Design review of a minibinder against a carrier domain-containing protein

This site on the carrier domain-containing protein posed a mixed chemical problem. Hydrophobic side chains, including two methionines, lay among acidic residues and exposed backbone groups, so a binder had to cover a greasy surface while satisfying its polar neighbours. All structures and binding effects were evaluated in silico by a model, and none was measured.

Target sequence: MTEAEVDERIRALIEPFNKKGVTITNDTTFANDLEFDSLTVMDFVAEIEDEFDIIISMNQQAEIETYGQLVTAVHKLQGS

Starting binder, 80 residues: SYLEVEFDKLFEVLKEEAKKDPKGVIPVEKFVRIVRDFLERMGLPEEVSDVLMLGKDHKELDVETVEKILKRMLKLAQAQ

A model of the two together, with the target as the first chain:
């Protein structure tokens, strides 16, 4: 799966969480721009893990601050 | 599995604690104390206990949120 295909799927998954209708770019932050609290992040990460059949470690989750970082991390973990 | 059974027992303990409050919630500090003691007794790795930080930006947790946090912990513990 290409990174562009990963991006497309994640955009579909994040839509129900994007209640403010923020325009999502690679630099969009989860905490500040999307205003996700820790429990919302947990719910969203669970959706990602189920969609891609991956496990995102707590260390990896802590390092992911922006949308683009998430896409790259998921692509690497997918290893397709 | 043994791990799934132990996490189910933990969830039952936390549900009983939540019943002591009219709103059906557990103070996050009590939740953290109970779960941390459980994780230490089980000998689970620190990454699993790091999940406890996901709830600390809240004052109290409802049973649904407690269940989600425990499911995340179980998933991480089984991946170790």
């Amino acid at each position: 799966m290409t990174e562009a295909e990963v991006d497309e799927r994640i955009r579909a998954l994040i839509e129900p969480f994007n209640k403010k209708g923020v325009t999502i770019t690679n630099d969009t932050t989860f905490a500040n721009d999307l205003e996700f609290d820790s429990l919302t992040v947990m719910d969203f990460v669970a959706e990602i893990e189920d969609e891609f059949d991956i496990i995102i470690s707590m260390n990896q989750q802590a390092e992911i601050e922006t949308y683009g970082q998430l896409v790259t991390a998921v692509h690497k973990l997918q290893g397709s | 599995s043994y791990l799934e059974v132990e996490f189910d027992k933990l969830f039952e303990v936390l549900k009983e604690e939540a019943k002591k409050d009219p709103k059906g919630v557990i103070p996050v500090e009590k939740f953290v104390r109970i779960v941390r003691d459980f994780l230490e007794r089980m000998g689970l790795p620190e990454e699993v206990s790091d999940v406890l930080m996901l709830g600390k930006d809240h004052k109290e947790l409802d049973v649904e949120t407690v269940e989600k946090i425990l499911k995340r912990m179980l998933k991480l513990a089984q991946a170790q």

The starting binder laid helix 3 against the target's Ser38, Met42 and Met58, while helix 4 reached target residues including Leu39, Asp43, Glu49 and Asp50. Each candidate was made by editing the incumbent, the best binder so far, and was compared with it.

1. E47Q, D57H and K68Y together underperformed severely in silico and were dropped. The original residues had hydrogen-bonded to the target's Met58 backbone, hydrogen-bonded to its Ser38 and formed a salt bridge with its Asp43, respectively. The candidate could not be placed reliably, and no single edit could be blamed.

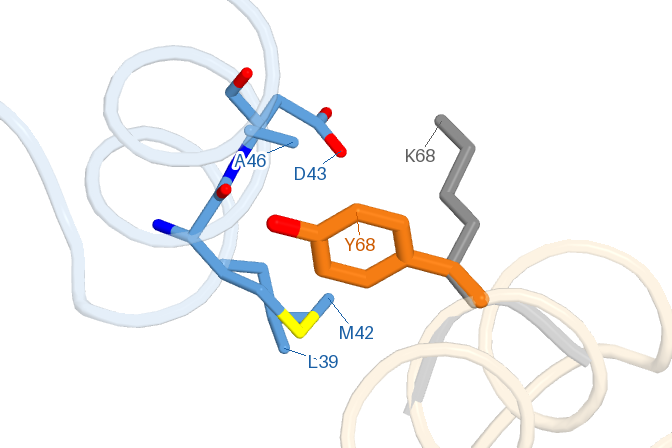
K68Y is overlaid on the earlier pose, with the old side chain gray, the new one orange and target Leu39, Met42, Asp43 and Ala46 blue. Throughout, dashed lines are the polar contacts of just the one model drawn; some don't hold up in repeat predictions, and the text doesn't count them.

2. D8G left the prediction essentially unchanged and was not kept. This helix 1 position made no lasting contact with the target as either residue. Elsewhere, binder Lys75 stopped packing against target Glu49, at no evident cost.

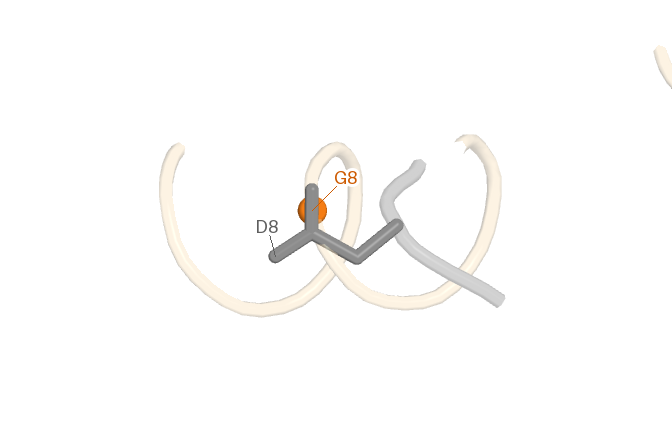
D8G is shown with no target residue near enough to draw.

3. E47D was favored by the calculation and became the incumbent. Both acids, on helix 3, rested against target Ser57 and Met58 and hydrogen-bonded to the Met58 backbone. The contacts therefore did not explain the gain, although the shorter aspartate may have held its carboxylate in place with less flexibility to give up.

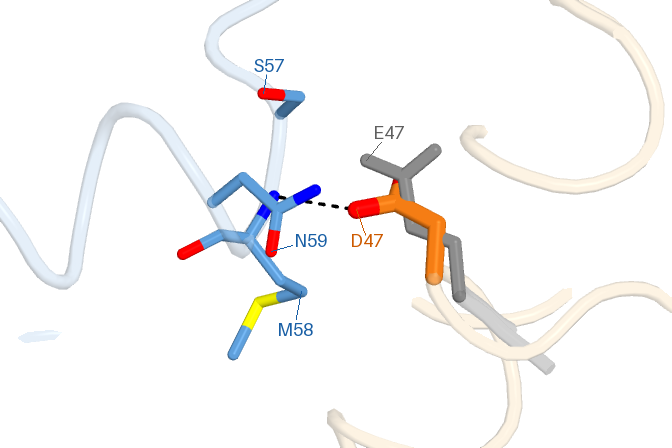
E47D is shown beside target Ser57, Met58 and Asn59.

4. The candidate with G24D, D50N and G55I outperformed the incumbent in silico, and all three edits were carried forward. Loop position 24 stayed out of contact. On helix 3, Asn50 kept the packing against target Met58 without a charge, which may have suited this acidic target. Ile55 only grazed target Leu39, whereas the glycine backbone had hydrogen-bonded to target Ser38. Binder Asp57 also lost its bonds to that serine, so the source of the gain was unclear.

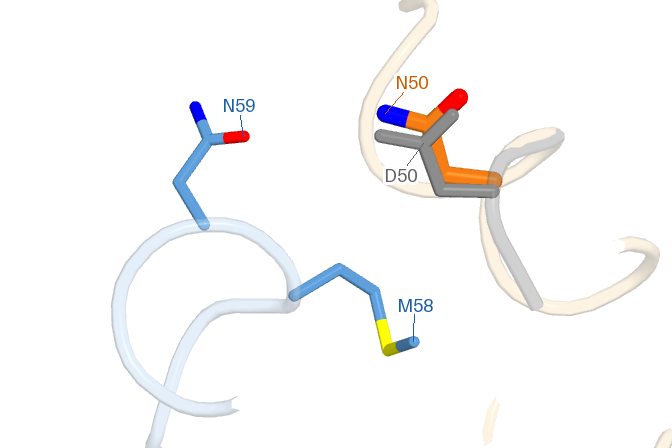
D50N is shown beside target Met58 and Asn59.

5. V51K with I69T was expected to reduce affinity sharply and was discarded. Binder Val51 had touched target Met58, and binder Ile69 target Met42, but the new complex had no dependable arrangement. A charge and a hydroxyl were probably poor partners for the methionines, though their effects were not separated.

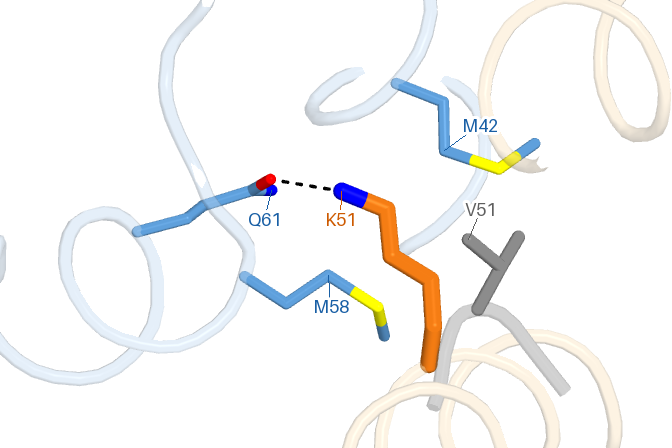
V51K is shown with target Met42, Met58 and Gln61.

6. The calculation strongly disfavored D47I, so the aspartate stayed. Isoleucine, whose side chain cannot hydrogen-bond, lost the link to the target's Met58 backbone and held no other stable contact. Binder Val51 and Leu54 also came away from that methionine, suggesting that the acid had anchored this stretch of helix 3.

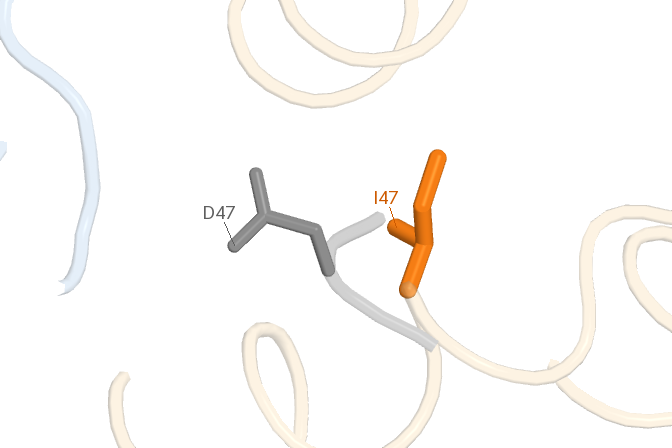
D47I is shown with the old binder overlaid on the new pose and no target residue near enough to draw.

7. N50L made no appreciable difference in silico, and Asn50 was retained. Leucine lay against target Met58 just as asparagine had, so extra hydrophobicity at this position appeared to offer little.

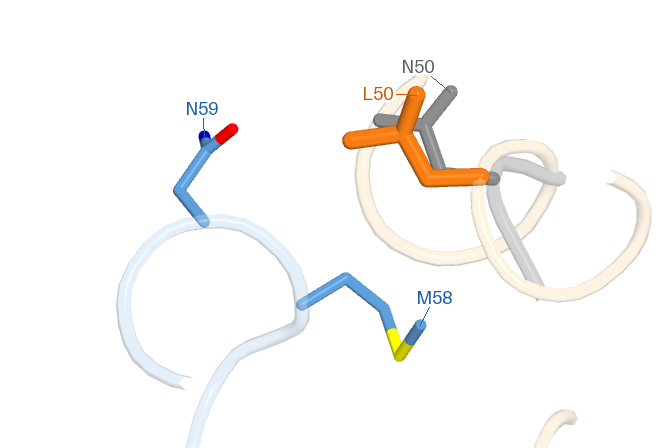
N50L is shown next to target Met58 and Asn59.

8. K68W, L76M and A79I, all on helix 4, underperformed by a wide margin in silico and were dropped. The incumbent's residues had contacted target Asp43, Met58 and Ile55, respectively, and the candidate yielded no trustworthy complex. Losing the lysine's salt bridge and adding bulk were both plausible causes.

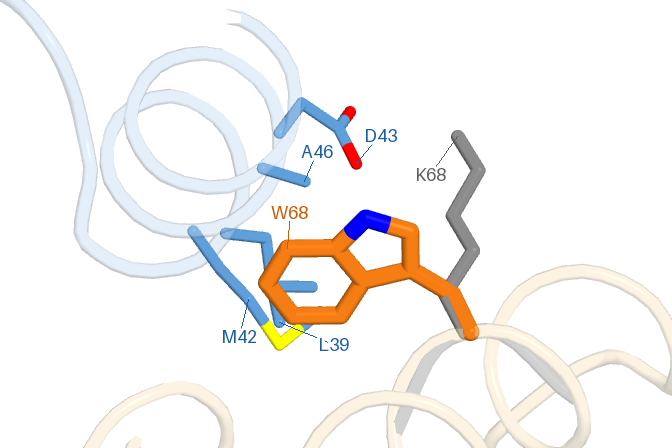
K68W is overlaid on the earlier pose near target Leu39, Met42, Asp43 and Ala46.

9. P27S, D47S and L76Y were disfavored by the calculation and not adopted. Loop position 27 remained outside the interface. Binder Tyr76 traded leucine's contact with target Met58 for packing against target Ile55 and a hydrogen bond to the target's Ile56 backbone. Binder Ser47 lost all the aspartate's contacts, which echoed D47I and may have outweighed anything the tyrosine offered.

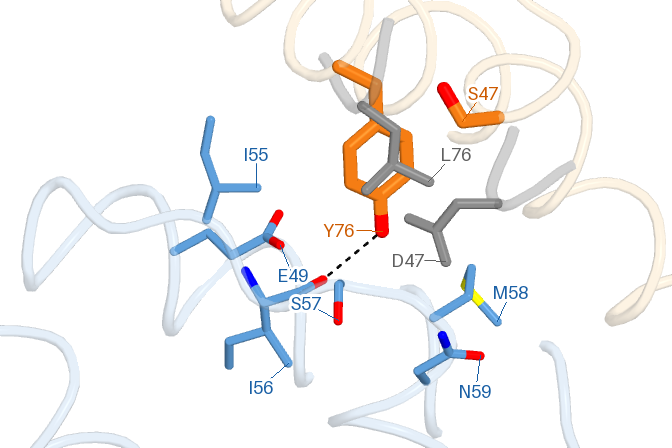
L76Y and D47S are shown with target Glu49, Ile55, Ile56, Ser57, Met58 and Asn59.

10. With K68H, predicted affinity stayed about level, and the lysine remained. Histidine still lay against target Asp43, with a hydrogen bond replacing the salt bridge, while binder Ile55 and Ile69 gained packing against target Leu39. A polar partner for that aspartate therefore seemed sufficient.

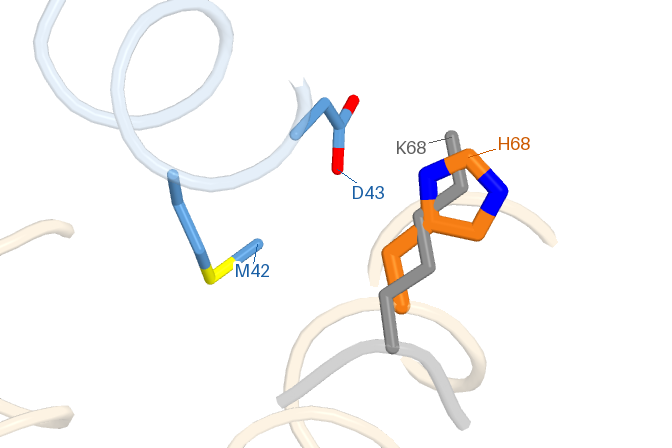
K68H is shown beside target Met42 and Asp43.

11. K75R was expected to enhance affinity and was carried forward. On helix 4, arginine kept lysine's salt bridges to target Glu49 and Asp50, though not its packing against target Ile55. The broad guanidinium group may have spanned the neighbouring carboxylates better than a single amine could.

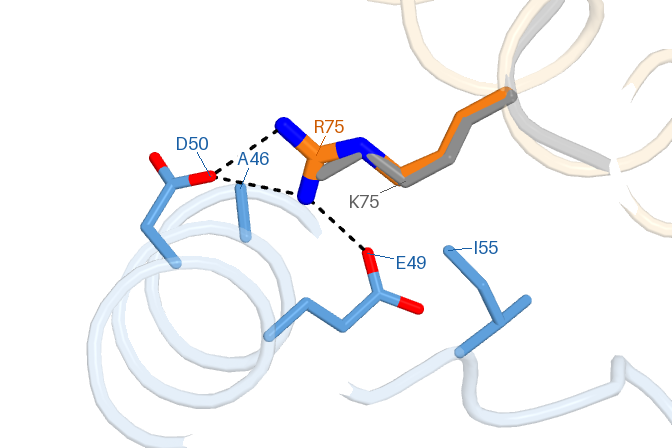
K75R is shown with target Ala46, Glu49, Asp50 and Ile55.

12. L54V with K71D greatly outperformed the incumbent in silico and replaced it. Binder Val54 kept the backbone hydrogen bond to target Ser38 and the contact with target Met58, but shed leucine's packing against target Ser38 and Met42. Binder Asp57 regained its bonds to that serine, and binder Asp47 added one to the target's Asn59 backbone. The smaller side chain may have let helix 3 seat better, but binder Asp71, despite making no persistent contact from helix 4, could not be excluded as a contributor.

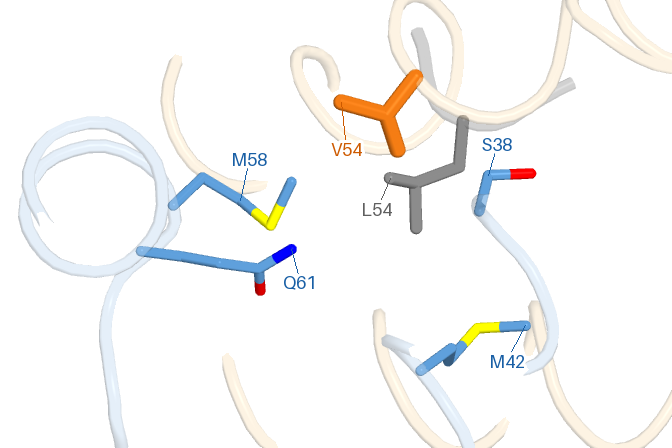
L54V is shown among target Ser38, Met42, Met58 and Gln61.

13. I69V underperformed in silico, leaving the incumbent in place. Both side chains reached from helix 4 to target Met42, so no lost contact explained the result. With one carbon fewer, valine may have fitted less snugly in this background.

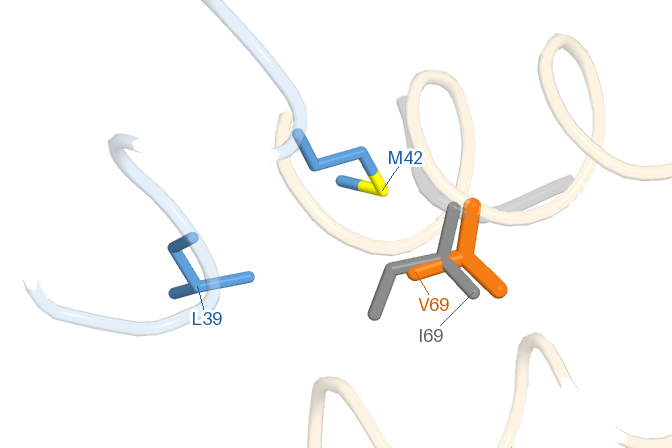
I69V is shown beside target Leu39 and Met42.

14. D21S, T65A and I69V together were favored by the calculation, and all were kept. Loop position 21 stayed clear of the target, binder Ala65 still touched target Leu39, and binder Val69 still touched target Met42. Binder Arg75 gained packing against target Ala46, while binder Val54 lost its backbone bond to target Ser38. Since I69V alone had been disfavored, one or both companion edits apparently offset or altered its effect, perhaps by letting helix 4 settle differently.

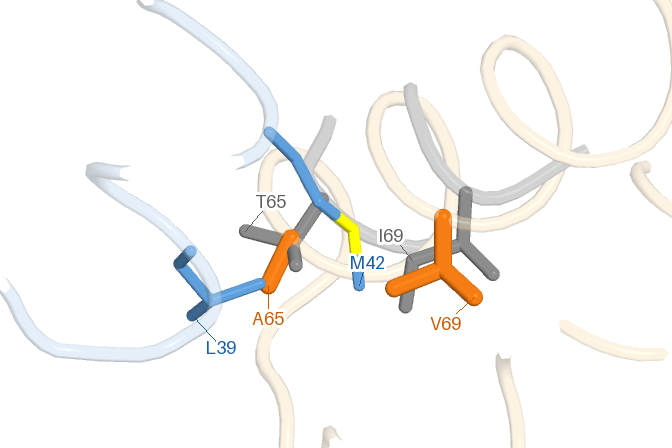
I69V and T65A are shown with target Leu39 and Met42.

15. N50Y, D57Q and R72Y were expected to reduce affinity greatly and were set aside. Binder Asn50 had touched target Met58, and binder Asp57 had bonded to target Ser38. Binder Arg72 had engaged the target through packing against Val45, a salt bridge to Glu49 and hydrogen bonds to Gln61 and the Ile56 backbone. Tyrosine was unlikely to reproduce that network, but with three edits and no credible docked structure, the cause stayed uncertain.

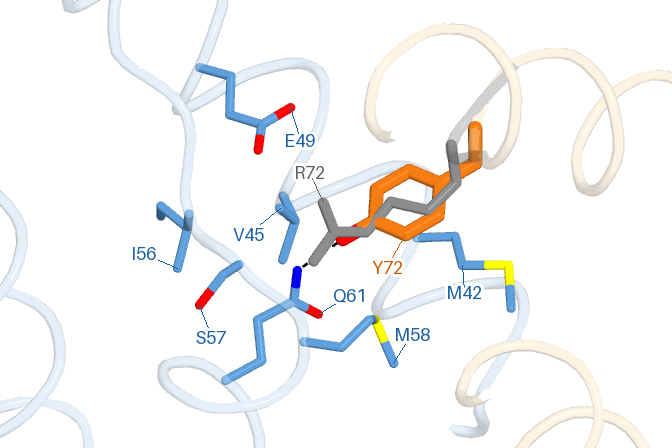
R72Y is shown with target Met42, Val45, Glu49, Ile56, Ser57, Met58 and Gln61.

16. The calculation heavily disfavored D57H, K68S and L76K, and the incumbent stood. The replaced residues had supplied hydrogen bonds to target Ser38, a salt bridge to target Asp43 and packing against target Ser57 and Met58. The new binding geometry was unresolved, though weakened polar pairing and a charge beside the methionine could each have contributed.

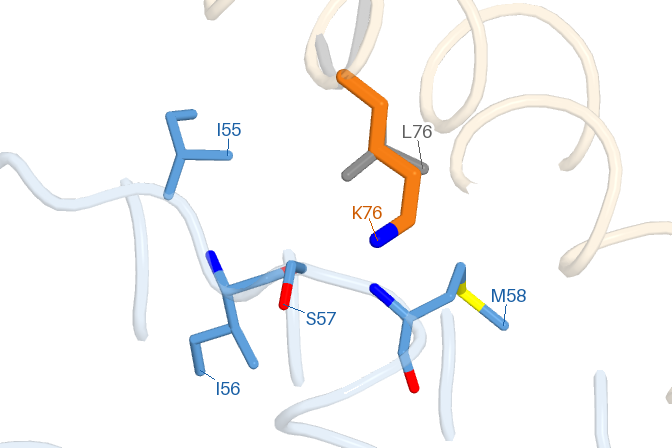
L76K is overlaid on the earlier pose near target Ile55, Ile56, Ser57 and Met58.

The best design overall was candidate 14, which carried D21S, G24D, E47D, D50N, L54V, G55I, T65A, I69V, K71D and K75R. It far outperformed the starting binder in silico, and its interface was predicted with confidence.

Final sequence: SYLEVEFDKLFEVLKEEAKKSPKDVIPVEKFVRIVRDFLERMGLPEDVSNVLMVIKDHKELDVEAVEKVLDRMLRLAQAQ

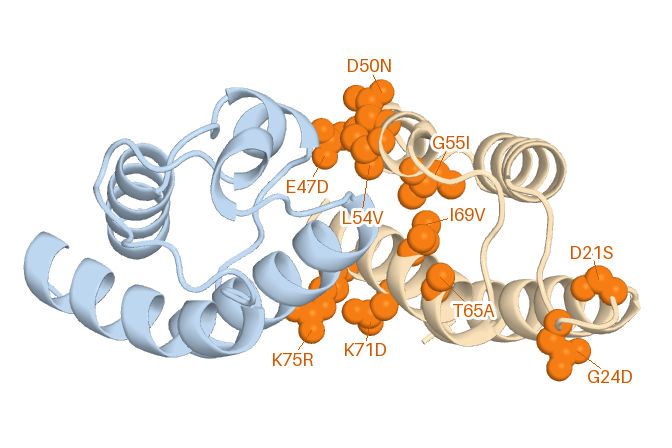
The final complex is shown with the target pale blue, the binder pale orange and the side chains that differ from the start as orange spheres.

The predictions favored a binder that surrounded target Met58 with Val51, Val54 and Leu76, accepted either asparagine or leucine at position 50, and met target Leu39 and Met42 with Ala65 and Val69. That last valine was favored only in combination. On helix 3, binder Asp47 was the best-supported polar anchor, bonding to the target's Met58 and Asn59 backbone, while binder Asp57 and the adjoining loop's His58 engaged the target around Asp37 and Ser38. Along helix 4, the favored binder offered lysine or histidine at 68 to target Asp43, Arg72 to target Glu49 and nearby polar groups, and Arg75 to target Glu49 and Asp50. The calculations argued most directly against removing the acid at binder position 47. On the weaker evidence of combined edits, they also discouraged lysine at 51 or 76, large aromatics at 68 or 72, and replacing binder Asp57.